A glycine, just beyond the end of a helix, gives this site its character: with no side chain, it leaves the backbone open to an approaching partner. It belongs to an acyl-CoA thioester hydrolase from Bacillaceae, and the binder is a nanobody (VHH). Every structure and every verdict on binding here comes from computation rather than from experiment.

The target sequence: MHKTTSRIQIRYGETDQMGVVYHANYVIYLEIGRTDFLASLGFKYNEMEESGYVSPVLSIDVHYKKALRYGDTATVYTWLEAYDGLKMTYGYTIVNENGETAVAAKSVHLCVTREGFRPVRVRTAFPELNKAYKLVLEGDA

The starting nanobody: EVQLVESGGGLVQTGDSLRLSCAASGSDSPFFVMAWFRQAPGKQRELVARVYLRGLTFYADFAKVRFTISRDTAKQTVYLQMSSLRPEDTAVYYCAVIENPNYYWGQGTQVTVSS

The predicted pose of the binder on its target:
Amino acid sequence: MHKTTSRIQIRYGETDQMGVVYHANYVIYLEIGRTDFLASLGFKYNEMEESGYVSPVLSIDVHYKKALRYGDTATVYTWLEAYDGLKMTYGYTIVNENGETAVAAKSVHLCVTREGFRPVRVRTAFPELNKAYKLVLEGDA
Amino acid sequence: EVQLVESGGGLVQTGDSLRLSCAASGSDSPFFVMAWFRQAPGKQRELVARVYLRGLTFYADFAKVRFTISRDTAKQTVYLQMSSLRPEDTAVYYCAVIENPNYYWGQGTQVTVSS
């Protein structure tokens, strides 16, 4: 399974009154991981969006296991969990400096036309991304 | 430290063929994506082609017909076979690899296509 890593330096402004990362900010870390995952395959969201398609989030599932604090460095692991030609499911773990899991998450995305938000198959909108995603799911890792 | 060494550039005439090579080192495992980019004078660096570890390829529109990317995983080497070269193909050609999350670049090799 092809997994990418993204290093996150926790900033003071991302923490709450309990002294830990405010739960909503973990969703931003997932986005960073997802962007890096696409980049590892040679794709960028902005270039895909310029072609007339966008990828809305349908759902995000986040499980919080350990806190992260200002000054911590976290690592986001991102991979493609499932892909059926229409929907992409990404898997994530965020680990602390000791390798312990702070967050486990999944997100589900759809490809749609920018105008009208009509669902479209990835092979129609992005034939090369479709091939890369099939390759990643078939991979030995 | 990842290192990339390109070779095979030079001066050729319109219609000629040329084969670029790039040897990569400094990683314990094969690179998942290897690629060629080019940069003509006064232009931004642009993708020419990329090849994935399992052989899937992607080409920019201008390269789809005339260029072929390939790799030798055992040698950690990527090749770009260019045919039917045109003056507009004149550029510095750069080898690239992704060693997650970093993009690593070679020094580039000059390709000049004369009329």

Residues are numbered sequentially along each chain, not by an antibody scheme. The target's glycine is Gly42, in a loop with Phe43 after the helix bearing Asp36, Ser40 and Leu41. The site also includes His2, Thr4 and Thr5 near the N-terminus, and a C-terminal helix presenting Glu128, Lys131, Ala132 and Leu135. Each candidate carries one mutation in the nanobody and is compared with the template, the best design so far.

The first candidate carries Phe32Lys, in CDR1, and is predicted to impair binding severely. Phe32 rests against the target's His2 and Leu41, whereas the lysine variant cannot be placed reliably on the target. A likely reason is that a charged amine is costly to bury beside a leucine. The starting design remains the template.

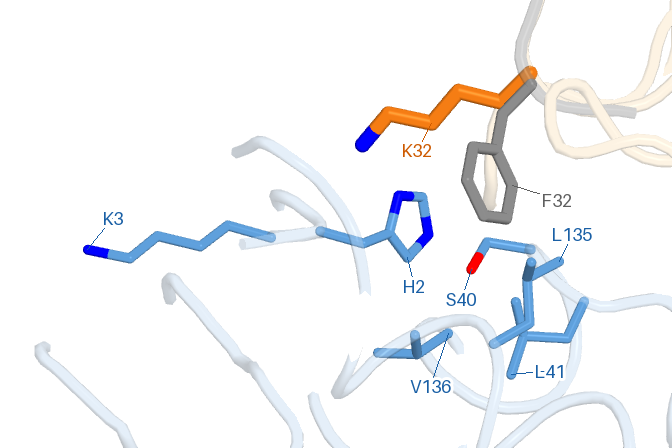
Phe32Lys laid onto the earlier design's pose, with the old side chain gray, the new one orange and target residues, including His2 and Leu41, blue. Here and below, any dashes link polar atoms that lie close in one sampled model; only those that persist from model to model count as bonds in the text.

Arg50Asn, in CDR2, is also predicted to impair binding greatly. Arg50 hydrogen-bonds to the target backbone at Leu41 and Gly42 and lies against Gly42 and Phe43. The variant has no dependable pose, but asparagine is much shorter and probably cannot reach that backbone. Arginine stays.

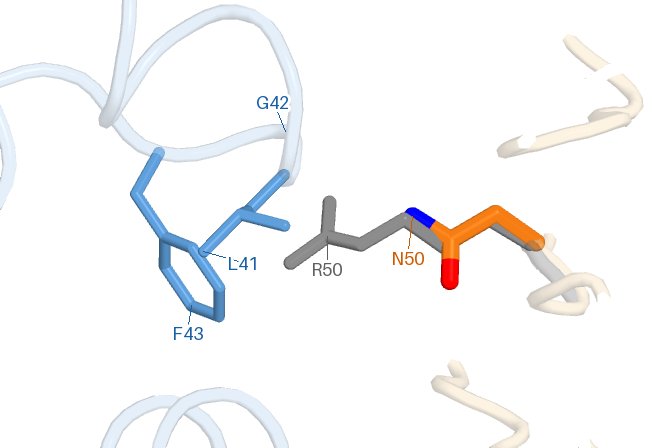
Arg50Asn laid onto the earlier design's pose, beside target Leu41, Gly42 and Phe43.

In CDR3, Ile98Phe is predicted to impair binding. Ile98 sits against the target's Ser40, near the end of its helix. A rigid aromatic ring may be too bulky for that spot, although the variant's placement is too uncertain to show this. The mutation is dropped.

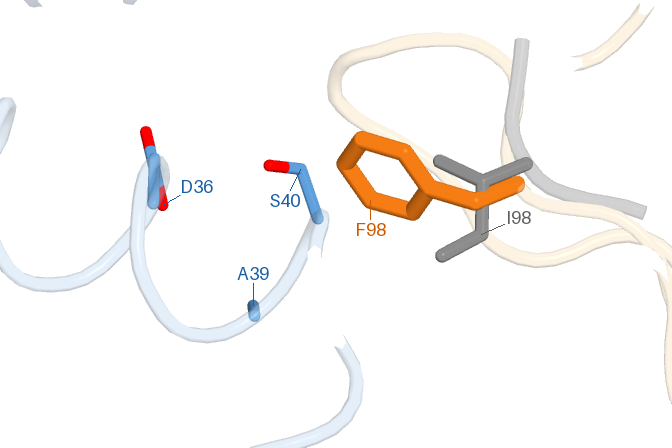
Ile98Phe with target Asp36, Ala39 and Ser40.

Further along CDR3, Pro101Val is predicted to improve binding greatly. Proline only grazes the target's Thr5, while valine settles against Asp36, and elsewhere the binder's Phe32 gains a contact with target Leu135. Replacing proline frees the backbone from its ring and supplies a compact branched side chain, and either change could help the loop seat itself. This candidate becomes the template.

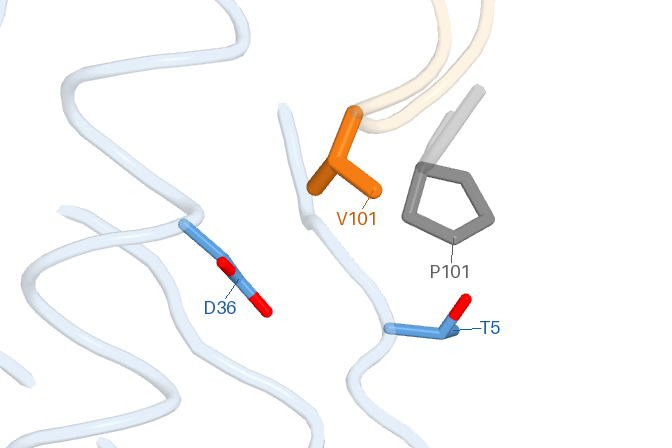
Pro101Val with target Thr5 and Asp36.

Leu56Gln, in CDR2, is predicted to impair binding sharply. Leu56 lies on a patch of the target's C-terminal helix formed by Lys131, Ala132 and Leu135. Such a patch can be quite greasy, since much of a lysine is hydrocarbon. No trustworthy complex emerges for glutamine, whose amide would presumably give up water without finding new partners. Leucine is retained.

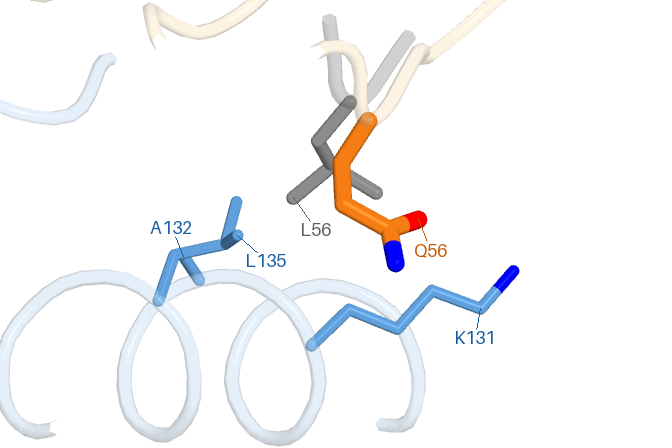
Leu56Gln with target Lys131, Ala132 and Leu135.

The next candidate, Ile98Val, is predicted to impair binding by a wide margin. Valine keeps isoleucine's branching and lacks just one carbon, yet the pose becomes uncertain. That carbon may be needed to reach the target's Ser40, though this contact alone hardly explains so large a loss. The template is unchanged.

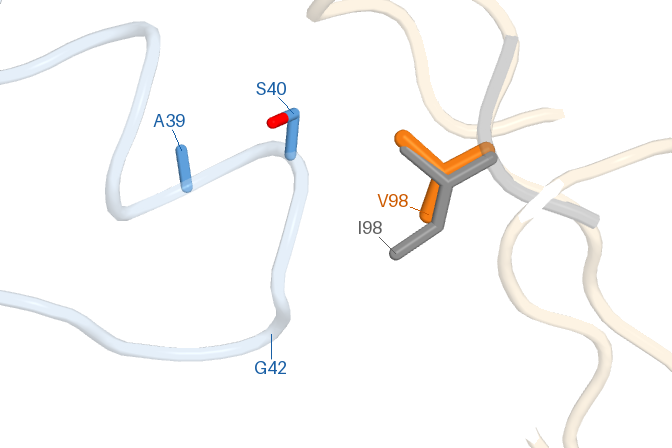
Ile98Val with target Ala39, Ser40 and Gly42.

Ile98Phe returns, now alongside Val101, and is predicted to impair binding severely. The ring keeps the contact with target Ser40 and adds Ala39, and the binder's Val101 picks up target Ser6. However, the binder's Phe32 loses Leu135, its Leu56 loses Ala132, and its Asn100 loses a hydrogen bond to the backbone of Thr5. The larger residue seems to shift the whole nanobody, so a local gain costs contacts in all three CDRs. Isoleucine stays.

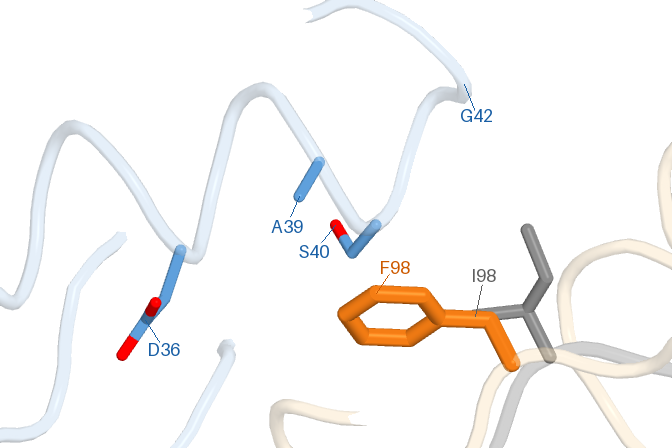
Ile98Phe with target Asp36, Ala39, Ser40 and Gly42.

With Phe58Arg, at the end of CDR2, binding is predicted to be greatly impaired. Phe58 leans on the target's Glu128. An arginine could in principle pair with that glutamate, but no credible pose results. The flat ring probably provides a fit that a flexible charged chain cannot reproduce, and the template keeps it.

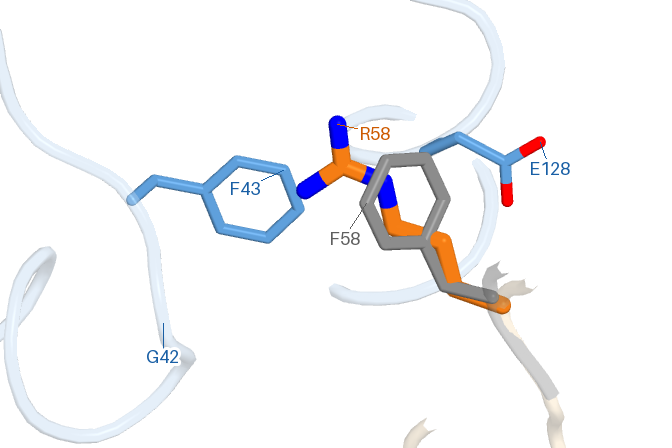
Phe58Arg with target Gly42, Phe43 and Glu128.

Leu56Phe is predicted to impair binding, though less than glutamine at the same position. The ring still touches the target's Lys131 and Leu135, but trades Ala132 for Glu128. Alanine leaves a shallow hollow among larger helix neighbours, and leucine plausibly enters it better than a flat ring does. The candidate is set aside.

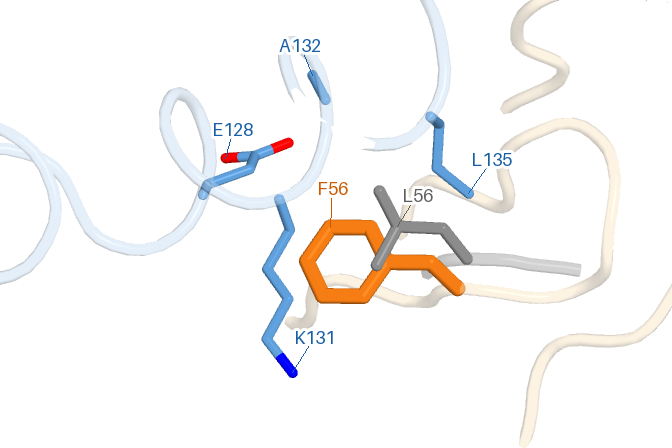
Leu56Phe with target Glu128, Lys131, Ala132 and Leu135.

Phe58Trp exchanges one aromatic residue for another and is predicted to impair binding heavily. Tryptophan meets the target's Glu128 as phenylalanine does, and the binder's Arg54 even gains a contact with target Gly139. These contacts do not explain the loss; the larger ring may simply fit less comfortably. Phe58 remains.

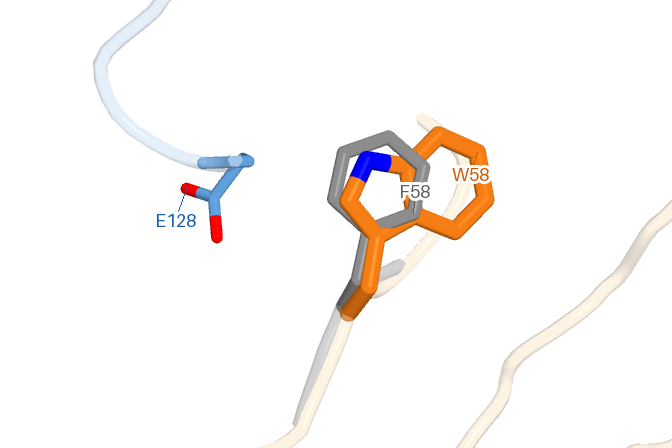
Phe58Trp with target Glu128.

For Arg50Phe, the prediction is a large impairment of binding. In the current template, Arg50 hydrogen-bonds to the backbone of target Gly42 and rests on Gly42 and Phe43. Phenylalanine offers bulk but no hydrogen-bond donor, and its complex cannot be modelled with confidence. Taken with the asparagine result, this suggests that the position needs both reach and a donor. Arginine is kept.

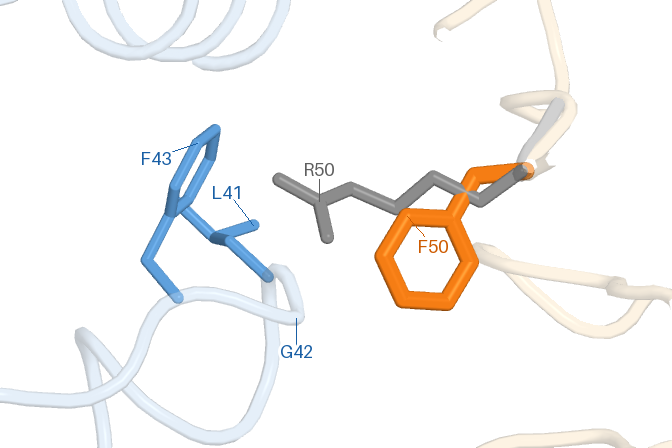
Arg50Phe with target Leu41, Gly42 and Phe43.

Back in CDR1, Phe32Met is predicted to improve binding. In the template, Phe32 touches the target's His2, Leu41, Leu135 and Val136, of which methionine keeps only His2. The gains appear in CDR2: Arg50 forms a salt bridge with target Glu128, Tyr52 reaches target Ala132, and Phe58 reaches target Lys131. A slimmer side chain that, unlike lysine, is uncharged may let CDR2 settle closer to the helix. The new template carries Met32 and Val101.

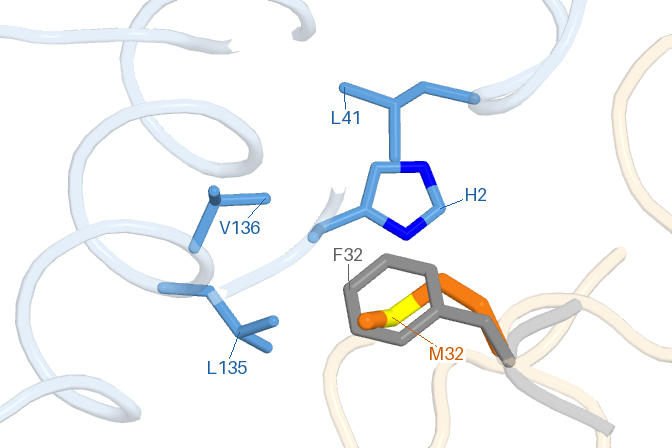
Phe32Met with target His2, Leu41, Leu135 and Val136.

Leu56Ile moves the side chain's branch point toward the backbone and is predicted to impair binding. Isoleucine holds the target's Lys131 and Leu135 but misses Ala132, as phenylalanine does. The salt bridge from Arg50 to target Glu128 also disappears, as does the contact of Phe58 with target Lys131. Since the two residues are isomers, shape is the likely cause. Leucine stays.

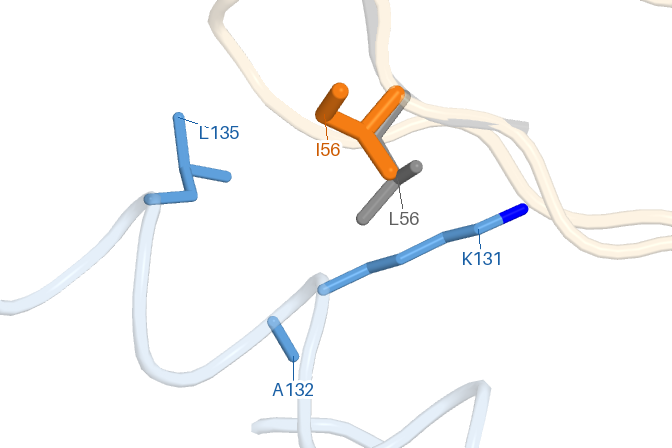
Leu56Ile with target Lys131, Ala132 and Leu135.

Asn100Leu, in CDR3, is predicted to impair binding drastically. Asn100 hydrogen-bonds to both the backbone and the side chain of Thr5, on a target strand. Leucine is similar in size, but its side chain can make no hydrogen bonds, which may be why the variant finds no convincing pose. The mutation is not kept.

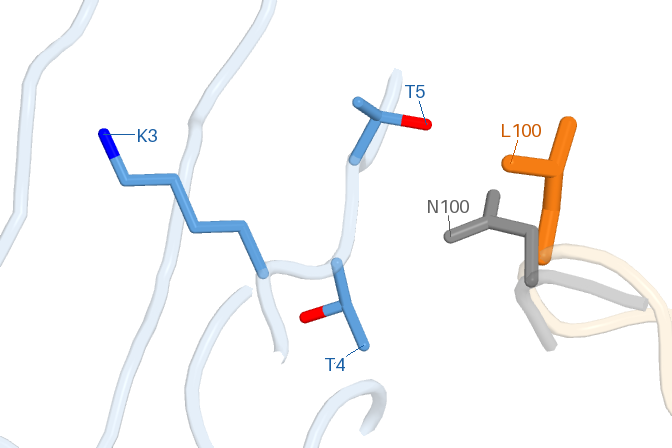
Asn100Leu with target Lys3, Thr4 and Thr5.

Tyr103Trp, also in CDR3, is predicted to improve binding. Both rings merely brush the target's Gly42, so the contacts leave the gain unexplained. Tryptophan might support the conformation of the loop, but that is conjecture. Trp103 joins Met32 and Val101 in the template.

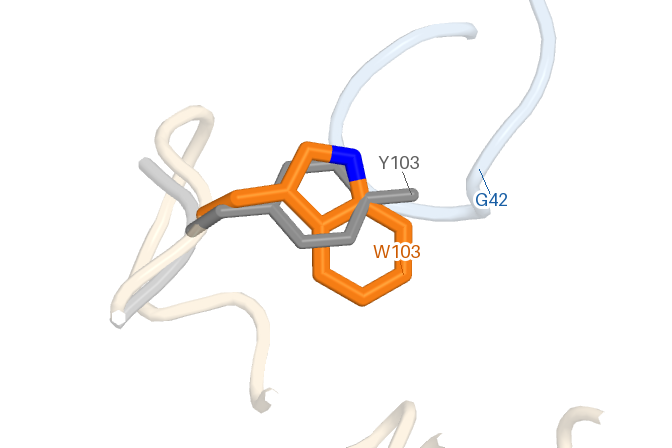
Tyr103Trp with target Gly42.

The candidate bearing Val101Glu is predicted to impair binding greatly. Val101 now nestles against the target's Thr4 and Asp36, while the glutamate variant cannot be positioned with any certainty. A carboxylate here would sit near that of Asp36, so repulsion is a reasonable explanation. Valine remains.

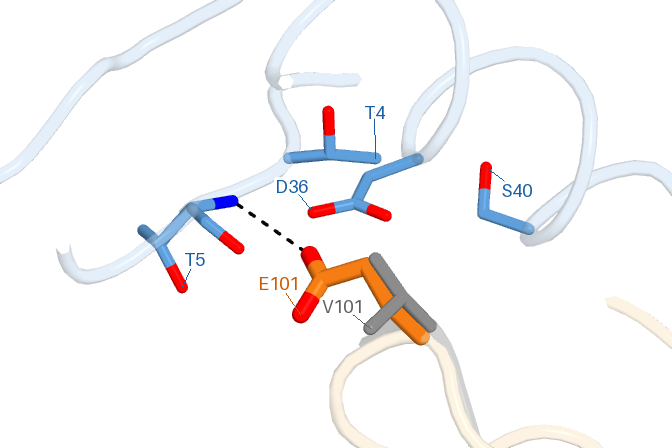
Val101Glu with target Thr4, Thr5, Asp36 and Ser40.

Arg54Lys, in CDR2, is predicted to leave binding essentially unchanged. Arg54 lies against the target's Leu135 and hydrogen-bonds to its backbone, and lysine keeps the packing without the bond. That bond apparently adds little, perhaps because water competes for it at the rim of the site. The template keeps arginine.

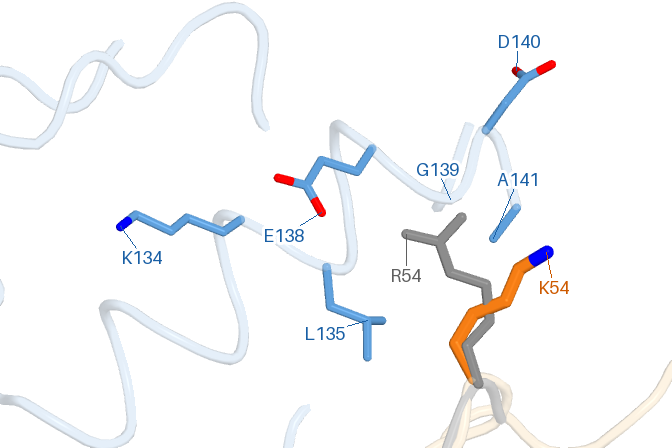
Arg54Lys with target residues including Leu135, Glu138 and Gly139.

The best design overall combines Phe32Met, Pro101Val and Tyr103Trp. It is predicted to bind far better than the starting nanobody, and its interface is modelled with confidence.

Its sequence: EVQLVESGGGLVQTGDSLRLSCAASGSDSPFMVMAWFRQAPGKQRELVARVYLRGLTFYADFAKVRFTISRDTAKQTVYLQMSSLRPEDTAVYYCAVIENVNWYWGQGTQVTVSS

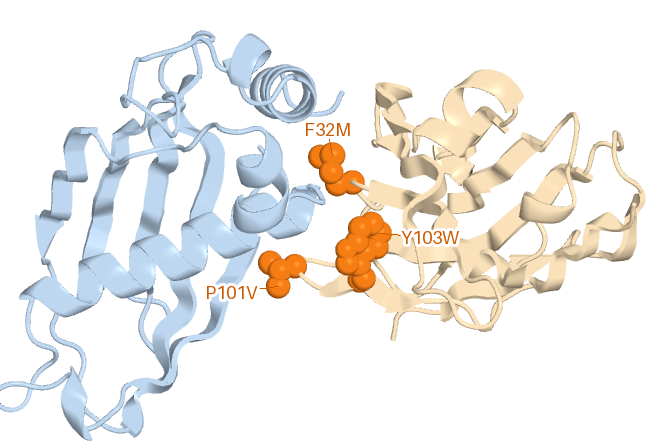
The whole final complex, with the target pale blue, the binder pale orange and the side chains that differ from the start as orange spheres.

The predictions favor a binder whose CDR2 spans the target's Gly42 loop and C-terminal helix. Position 50 calls for arginine, long enough to bond with the Gly42 backbone and pair with Glu128. Position 56 prefers leucine, the only residue tried there that is seen to cover Lys131, Ala132 and Leu135 together, and position 58 prefers phenylalanine against Glu128 and Lys131. The binder's Tyr52 bonds to the backbone of target Leu41, though no mutation tests its importance, and position 54 accepts arginine or lysine.

In CDR3, the favored residues are isoleucine at 98 against target Ser40, asparagine at 100 for hydrogen bonds to Thr5, and a compact, uncharged valine at 101 against Thr4 and Asp36. Tryptophan is preferred at 103 for reasons that remain unclear. In CDR1, a flexible, nonpolar methionine at 32 does best beside the target's His2.

The same predictions argue against lysine at 32, a negative charge facing Asp36, a polar side chain at 56, and the loss of hydrogen bonding at 50 or 100. They also discourage changes of size or branching at 56, 58 and 98, where even conservative mutations are expected to weaken binding.